The binder, a nanobody (VHH), covered a largely helical surface of a CBS domain protein from Actinomycetes, where acidic side chains lie among nonpolar ones. All structures and binding outcomes below were computed, not measured.

Target sequence: MTEQPATLLPPDPAVVGRTLAGRTVADAMLHHPKVHDHTVSVAELQDLFLNVHVHAALIVDPARRLLTIVERADLTSAAPSPAHALGRLDGRTTHPTADLVEVWGLMVDQGRRRLAVVDDSGTLLGLLALKRSRLGFCSDAGVLARRRERRGEQPSA

Starting binder: QVQLVESGGGLVQAGGSLRLSCAASGSISKIYTMGWYRQAPGKQREVVATSLRGGTTWYADSVKGRFTISRDNDKNTVDLQMNNLKPEDTADYYCRALVRLLSGEIEWYWGQGTQVTVSS

Structure prediction before any mutation:
């Protein structure tokens, strides 16, 4: 049986409206996404992205300021650059006070599953993670439940 | 019921400019996102530019620096200023909005489209 993935069909905004209206990004973000410090190697990120469910790697400085977000397409087998020099912030971040329905609409339209949540100083506050169904966002509680089933994996970006 | 009406399409020579406009009317409580999509013959519809209510904008890489989206929340309009047009910008351009109706329901709406043709 061949199923068309939910990501190819527009999700029903009525479901989203009943659950997301009146909320901000901060109300729905994951608070403890996996991060990498600036010393992470390209090889380590390549290994990370062998997991097809990992969408992005968040690279931070010691003050937890977000330096860059590396997505699978940013990696090449011939890239000599340090990993923190790859990726970009533009189009990959959102603010904790942003309207959640608006950001949901943007993510659905762009086919984007992850946005890093940063404040005005660039400090990483969390990760907004759209479910595969696109009808809602992954929660800290849901991640914790999946970690118990999978023996303790941290949420990946 | 909500209706989106586009205007401003037409024929223009490469290097030229056009300004598209979209007006939303009907039983609108609030418009969340408004944006522009395009579909060239034989291709899938793609997002061109999006404007959030608070002024945040997003652009496809192929149009950055050439196109500017602007929005008037009081008039429920969104415009797309298209500069330095190229033949590959030829497409039907569609307005799209995520709308909260007066009923409280949230719905996506599409306009009927406006044709842009860029000749070389």
């Amino acid at each position: 049986m061949t199923e068309q993935p939910a990501t190819l069909l527009p999700p029903d905004p009525a479901v989203v409206g009943r659950t997301l209206a009146g909320r901000t990004v901060a109300d729905a973000m994951l608070h403890h996404p996996k991060v990498h410090d600036h010393t992470v190697s390209v090889a380590e990120l390549q290994d990370l992205f062998l997991n097809v469910h990992v969408h992005a790697a968040l690279i931070v400085d010691p003050a937890r300021r977000l330096l860059t977000i590396v997505e699978r397409a940013d990696l090449t087998s011939a890239a000599p650059s340090p990993a923190h020099a790859l990726g970009r912030l533009d189009g990959r971040t959102t603010h904790p006070t942003a309207d959640l329905v608006e950001v949901w609409g943007l993510m659905v339209d762009q086919g984007r599953r992850r946005l890093a949540v940063v404040d005005d100083s660039g400090t990483l506050l969390g990760l907004l993670a759209l479910k595969r169904s696109r009808l809602g966002f992954c929660s800290d509680a849901g991640v914790l439940a999946r970690r118990r089933e999978r023996r303790g994996e941290q949420p990946s970006a | 019921q909500v209706q989106l009406v586009e205007s401003g399409g037409g024929l223009v020579q490469a290097g030229g400019s056009l300004r598209l406009s979209c007006a939303a009317s009907g039983s609108i409580s609030k418009i969340y996102t408004m944006g522009w999509y395009r579909q060239a013959p034989g291709k899938q519809r793609e997002v061109v530019a999006t404007s959030l209510r608070g002024g945040t904008t997003w652009y496809a890489d192929s149009v950055k620096g050439r196109f500017t989206i602007s929005r008037d929340n009081d008039k429920n309009t969104v415009d797309l200023q298209m500069n330095n047009l190229k033949p590959e910008d030829t497409a039907d351009y569609y307005c799209r909005a995520l709308v909260r109706l007066l009923s409280g329901e949230i719905e996506w709406y599409w306009g009927q489209g406006t044709q842009v043709t860029v000749s070389s």

Residues are numbered sequentially along each chain, without an antibody numbering scheme. Every swap was made in the binder and judged against the running best, initially the starting sequence.

## Design 1

The swap p.Ile106Val shortened a CDR3 residue that lay against target Gly17 and Val101. When it was introduced, predicted binding improved, and it was carried forward. Valine kept Gly17 but exchanged Val101 for Pro13, suggesting that the smaller branched side chain sat better beside the helix bearing Pro13 and Gly17.

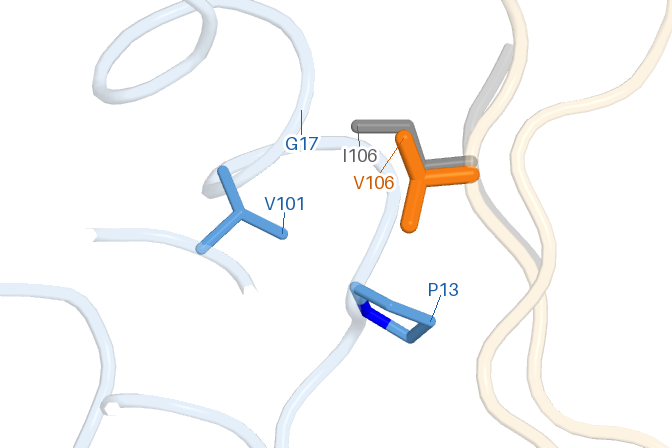
The p.Ile106Val site with target Pro13, Gly17 and Val101; close-ups show old side chains in gray, new ones in orange and target residues in blue. Dashes in these pictures mark polar contacts in a single prediction; a bond that most other predictions lack is treated as absent in the text.

## Design 2

In CDR1, p.Lys30His replaced a lysine salt-bridged to target Asp99. With histidine in place, the modelled target was engaged about as well as by the running best, which was retained. His30 made no stable contact, so the salt bridge was probably dispensable.

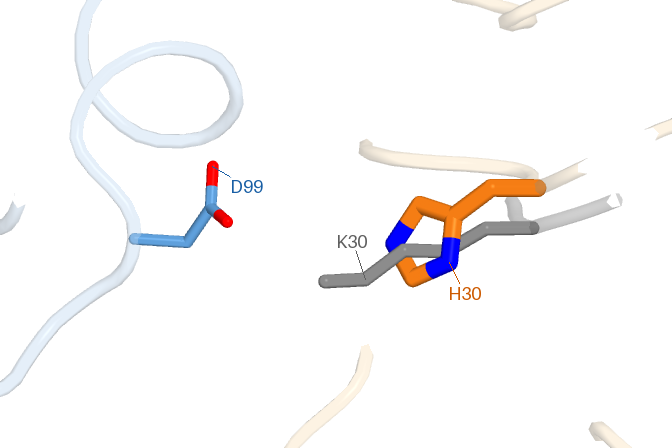
The p.Lys30His site with target Asp99.

## Design 3

The swap p.Leu98Phe enlarged a CDR3 residue resting on target Trp104. In summary, the predicted change was neutral, and leucine stayed. The ring also reached target Val101, Glu102 and Gly105, but the binder shifted, pulling its Tyr37 and Thr50 out of their packing contacts. Gains and losses may have cancelled.

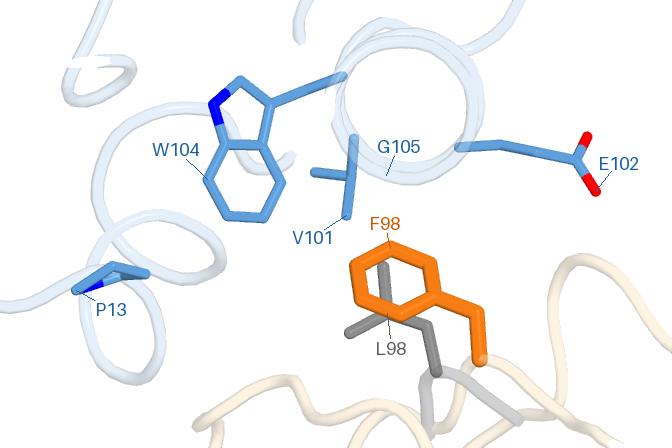
The p.Leu98Phe site with target Pro13, Val101, Glu102, Trp104 and Gly105.

## Design 4

In CDR2, p.Leu52Arg altered a residue nestled against target Glu102 and Leu106. The predicted verdict was impairment, and the swap was dropped. Arginine touched the same residues without forming a salt bridge, while the binder moved and its Trp58 left target Gln110. A long, charged side chain apparently fitted this site poorly.

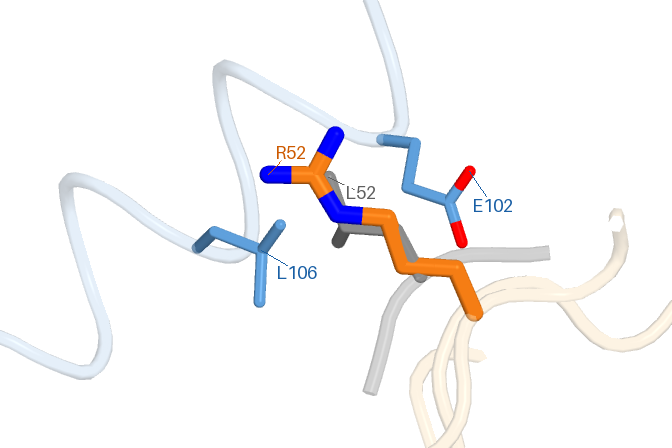
The p.Leu52Arg site with target Glu102 and Leu106.

## Design 5

The swap p.Arg53Lys changed a CDR2 residue that lay against target Glu102 and hydrogen-bonded to it through the backbone. The variant was expected to bind about as well as the running best and was not kept. Lysine only grazed Glu102, but binder Val106 gained a backbone hydrogen bond to target Ala14, perhaps compensating.

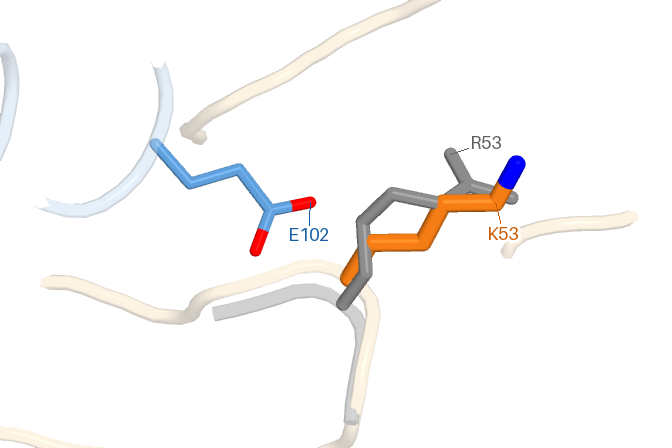
The p.Arg53Lys site with target Glu102.

## Design 6

With p.Leu52Tyr, an aromatic ring replaced the leucine against target Glu102 and Leu106. Binding was expected to fall sharply, and leucine was retained. No reliable binding arrangement emerged; as with arginine, the side chain may have been too large.

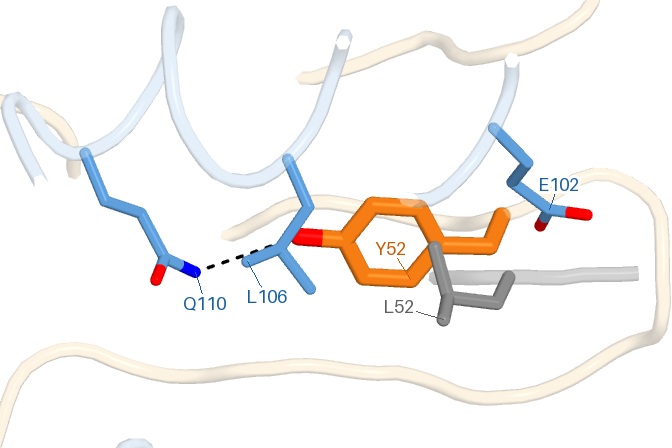
The p.Leu52Tyr site with target Glu102, Leu106 and Gln110.

## Design 7

In CDR3, p.Arg96Trp replaced the salt-bridge partner of target Asp109. When it was introduced, predicted binding weakened greatly, and it was discarded. The binder could not be placed with confidence. Tryptophan offers bulk but no positive charge, a likely mismatch for the carboxylate.

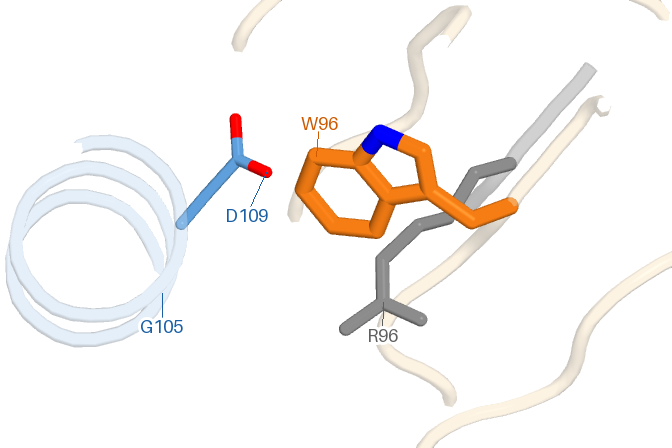
The p.Arg96Trp site with target Gly105 and Asp109.

## Design 8

The swap p.Tyr32Arg removed a CDR1 ring spanning target Asp99, Val101 and Glu102. With arginine in place, predicted engagement was far poorer, so tyrosine stayed. No dependable complex was obtained. Despite the nearby acids, a flat packing surface seemed to matter more than charge.

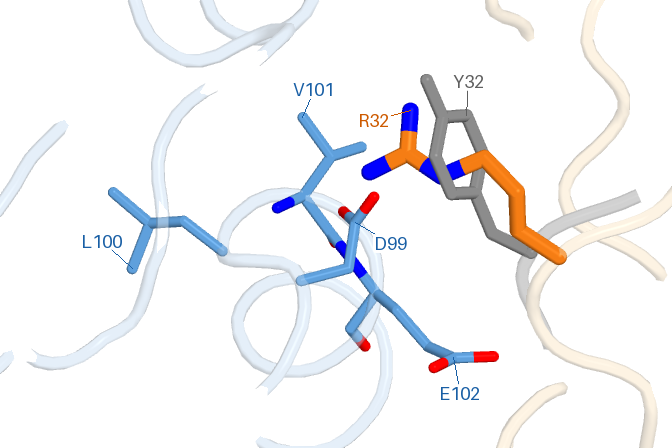
The p.Tyr32Arg variant laid onto the earlier design's pose, with target Asp99, Leu100, Val101 and Glu102.

## Design 9

The swap p.Leu98Gly deleted the side chain resting on target Trp104. In summary, it was a large predicted setback and was dropped. The binder's position became uncertain. Since phenylalanine was tolerated, this site probably needed nonpolar bulk, though glycine may also have loosened CDR3.

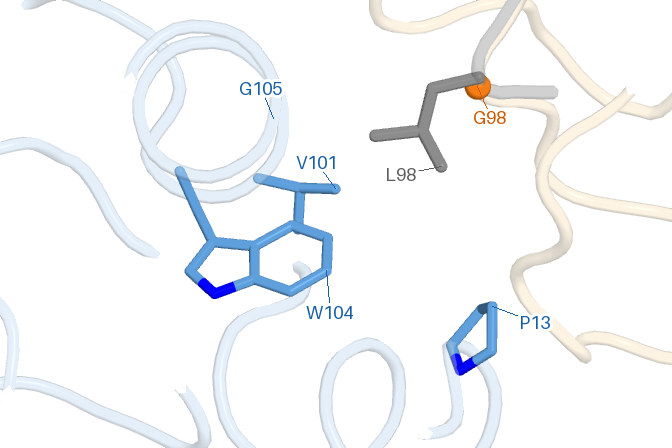
The p.Leu98Gly site with target Pro13, Val101, Trp104 and Gly105.

## Design 10

The pair p.Leu52Ile + p.Trp108Phe changed the leucine against target Glu102 and Leu106 and a CDR3 ring covering target Pro13, Trp104, Gly105 and Asp109. The predicted verdict was improvement, and both swaps were carried forward. Ile52 kept the leucine's partners, while Phe108 retained Pro13 and Trp104. Binder Thr33 and Val47 now reached target Gly105 and Asp109, respectively, although binder Arg53 left Glu102. The smaller ring may have let neighbors settle closer, but neither swap was tested alone.

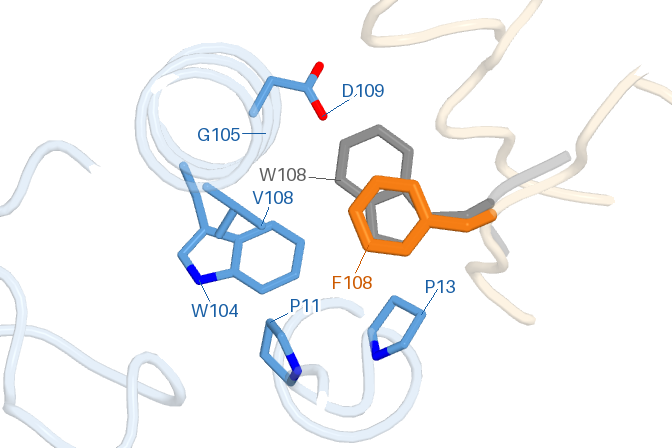
The p.Trp108Phe site with target Pro13, Trp104, Gly105 and Asp109.

## Design 11

In CDR3, p.Glu107Asp + p.Phe108Ser altered a glutamate grazing target Pro13 and the ring on Pro13 and Trp104. The variant was expected to bind far less tightly and was set aside. The binder shifted, Ser108 lost Trp104, and Asp107 lay near target Asp12. Lost aromatic packing, repulsion between the acids, or both could have been responsible.

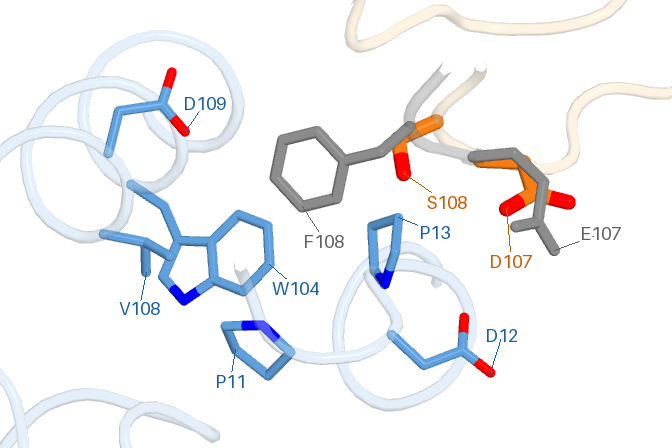
The p.Glu107Asp + p.Phe108Ser sites with target Asp12, Pro13 and Trp104.

## Design 12

The pair p.Tyr32Ala + p.Trp58Lys removed two rings, one on target Val101 and Glu102, the other in CDR2 on target Gln110. Binding was expected to decrease steeply, and neither swap was kept. No trustworthy placement was found. The result echoed the earlier loss of Tyr32, although Lys58 could have contributed.

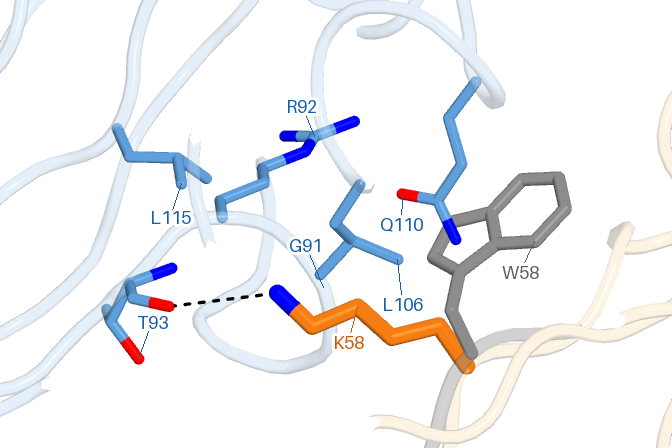
The p.Trp58Lys site with target Gly91, Leu106 and Gln110.

## Design 13

The pair p.Thr33Met + p.Leu98Val changed a CDR1 threonine against target Glu102 and Gly105 and the leucine on target Trp104. When both were introduced, predicted binding was greatly weakened, and they were discarded. The complex could not be modelled reliably. Methionine may have crowded the helix, or valine may have fallen short of Trp104.

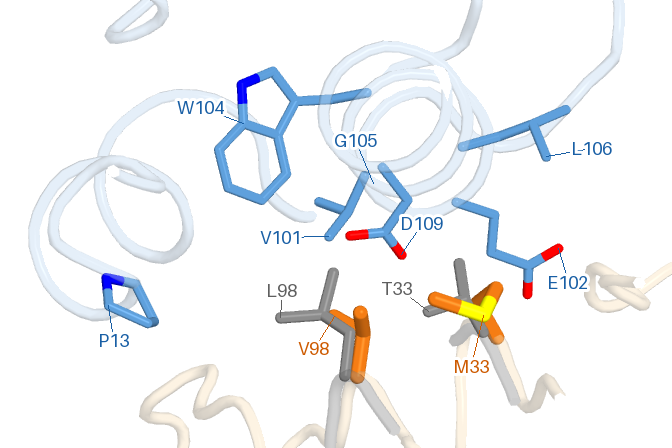
The p.Thr33Met + p.Leu98Val sites with target Glu102, Trp104 and Gly105.

## Design 14

The swap p.Val99Ala trimmed a CDR3 residue with no persistent target contact. With alanine in place, predicted engagement matched the running best, which was retained. Binder Thr50 gained a hydrogen bond to target Asp109, but Ala99 also stayed off the interface, probably explaining the indifference.

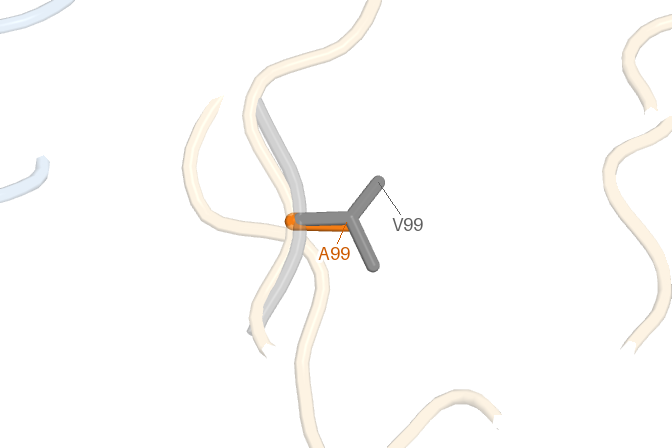
The p.Val99Ala site, with no target residue near enough to draw.

## Design 15

The swap p.Trp58Tyr put a smaller ring in place of the one on target Gln110. In summary, the predicted effect was neutral, and tryptophan stayed. Tyrosine kept that contact, suggesting the rings served similarly; a new hydrogen bond from binder Thr50 to target Asp109 brought no evident benefit.

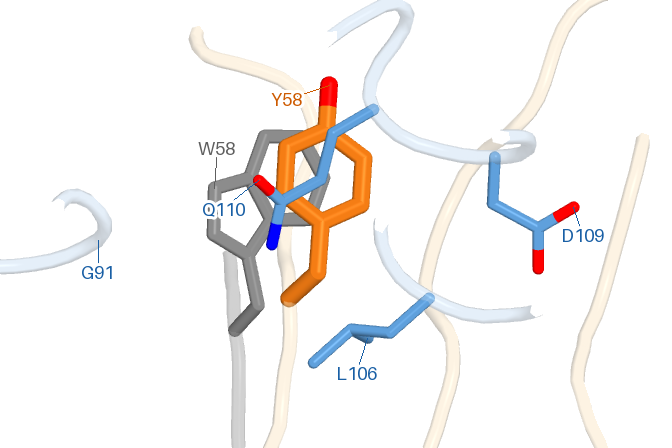
The p.Trp58Tyr site with target Leu106, Asp109 and Gln110.

## Design 16

In CDR2, p.Thr50His + p.Trp58Leu changed the residues on target Leu106 and Gln110, respectively. The predicted verdict was severe impairment, and both were dropped. His50 hydrogen-bonded to target Asp109 and Leu58 met Leu106, but the binder moved, breaking the salt bridge between its Asp61 and target Arg88. The bulkier histidine may have displaced it, though the swaps were not separated.

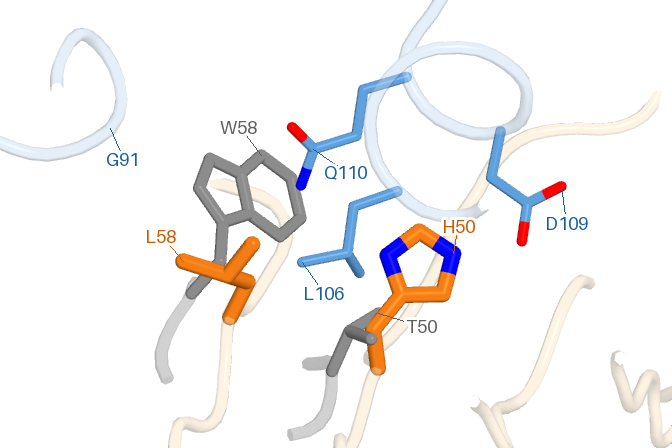
The p.Thr50His + p.Trp58Leu sites with target Leu106, Asp109 and Gln110.

## Design 17

The swap p.Trp58Gly removed the side chain lying on target Gln110. The variant was expected to bind more tightly and became the running best. Glycine only brushed target Leu106 and Gln110, but binder Thr50 now lay against Asp109 and hydrogen-bonded to both Asp109 and Gln110. Removing the ring probably let CDR2 approach the end of the helix more closely.

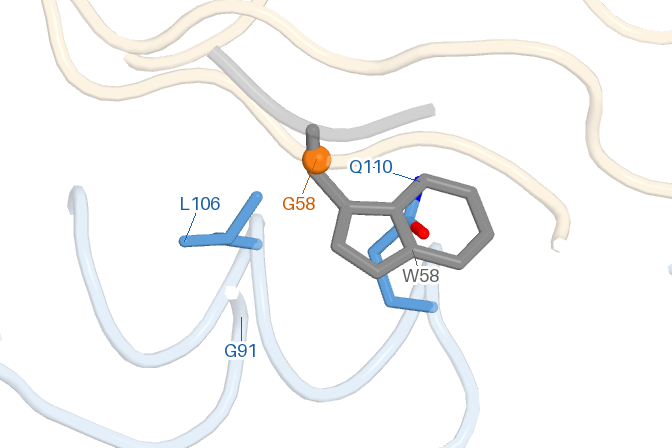
The p.Trp58Gly site with target Gly91, Leu106 and Gln110.

## Design 18

The pair p.Lys30Gly + p.Gly58Arg replaced the lysine paired with target Asp99 and the glycine skimming target Leu106 and Gln110. Binding was expected to decrease greatly, and the running best stood. Gly30 made no lasting contact. Arg58 touched target Gly91, Leu106 and Gln110 and hydrogen-bonded to the Thr93 backbone, but binder Thr50, Gly54 and Tyr59 each lost a hydrogen bond. Because histidine had been tolerated at position 30, renewed bulk at 58 was the likelier cause, though unproven.

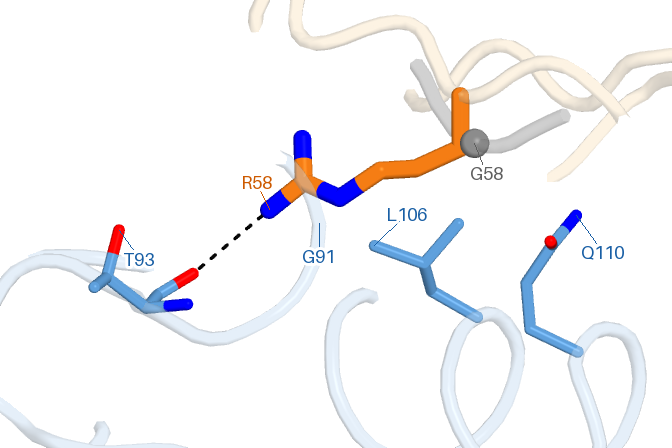
The p.Gly58Arg site with target Gly91, Thr93, Leu106 and Gln110.

## Final design and target preferences

The overall best was design 17, carrying p.Leu52Ile + p.Trp58Gly + p.Ile106Val + p.Trp108Phe. Its interface was modelled with confidence, and its predicted binding far exceeded that of the start.

Final binder: QVQLVESGGGLVQAGGSLRLSCAASGSISKIYTMGWYRQAPGKQREVVATSIRGGTTGYADSVKGRFTISRDNDKNTVDLQMNNLKPEDTADYYCRALVRLLSGEVEFYWGQGTQVTVSS

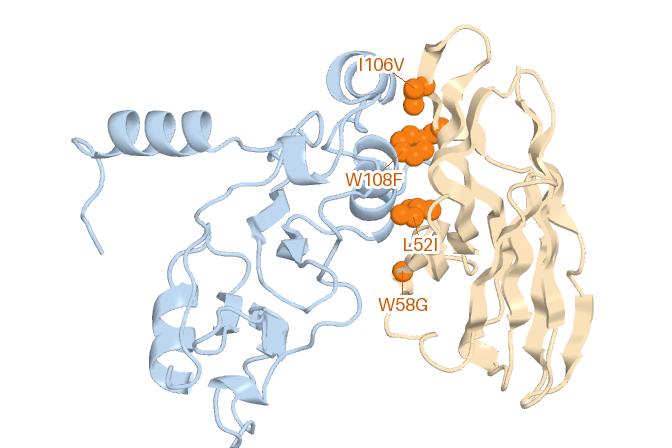
The final complex, with the target pale blue, the binder pale orange and side chains differing from the start as orange spheres.

The predictions favored a close fit along the target helix from Val101 to Gln110. Its nonpolar patch at Trp104, with nearby Pro13 and Gly17, suited leucine or phenylalanine at binder position 98, valine at 106 and an aromatic ring at 108. Target Val101, Glu102 and Leu106 suited tyrosine at binder position 32 and a branched aliphatic residue at 52. Target Asp109 favored the positive charge of binder Arg96, with hydrogen bonds from Tyr37 and Thr50, while glycine at 58 apparently gave Thr50 room to reach target Gln110. Binder positions 30, 53 and 99 tolerated the single swaps tried.

The predictions disfavored long or aromatic side chains at binder position 52, loss of the ring at 32 or the charge at 96, and stripping the side chain from 98. Paired swaps also suggested avoiding extra bulk at 33 and 50, serine at 108 and arginine at 58. Additional contacts were often no help when they displaced existing ones.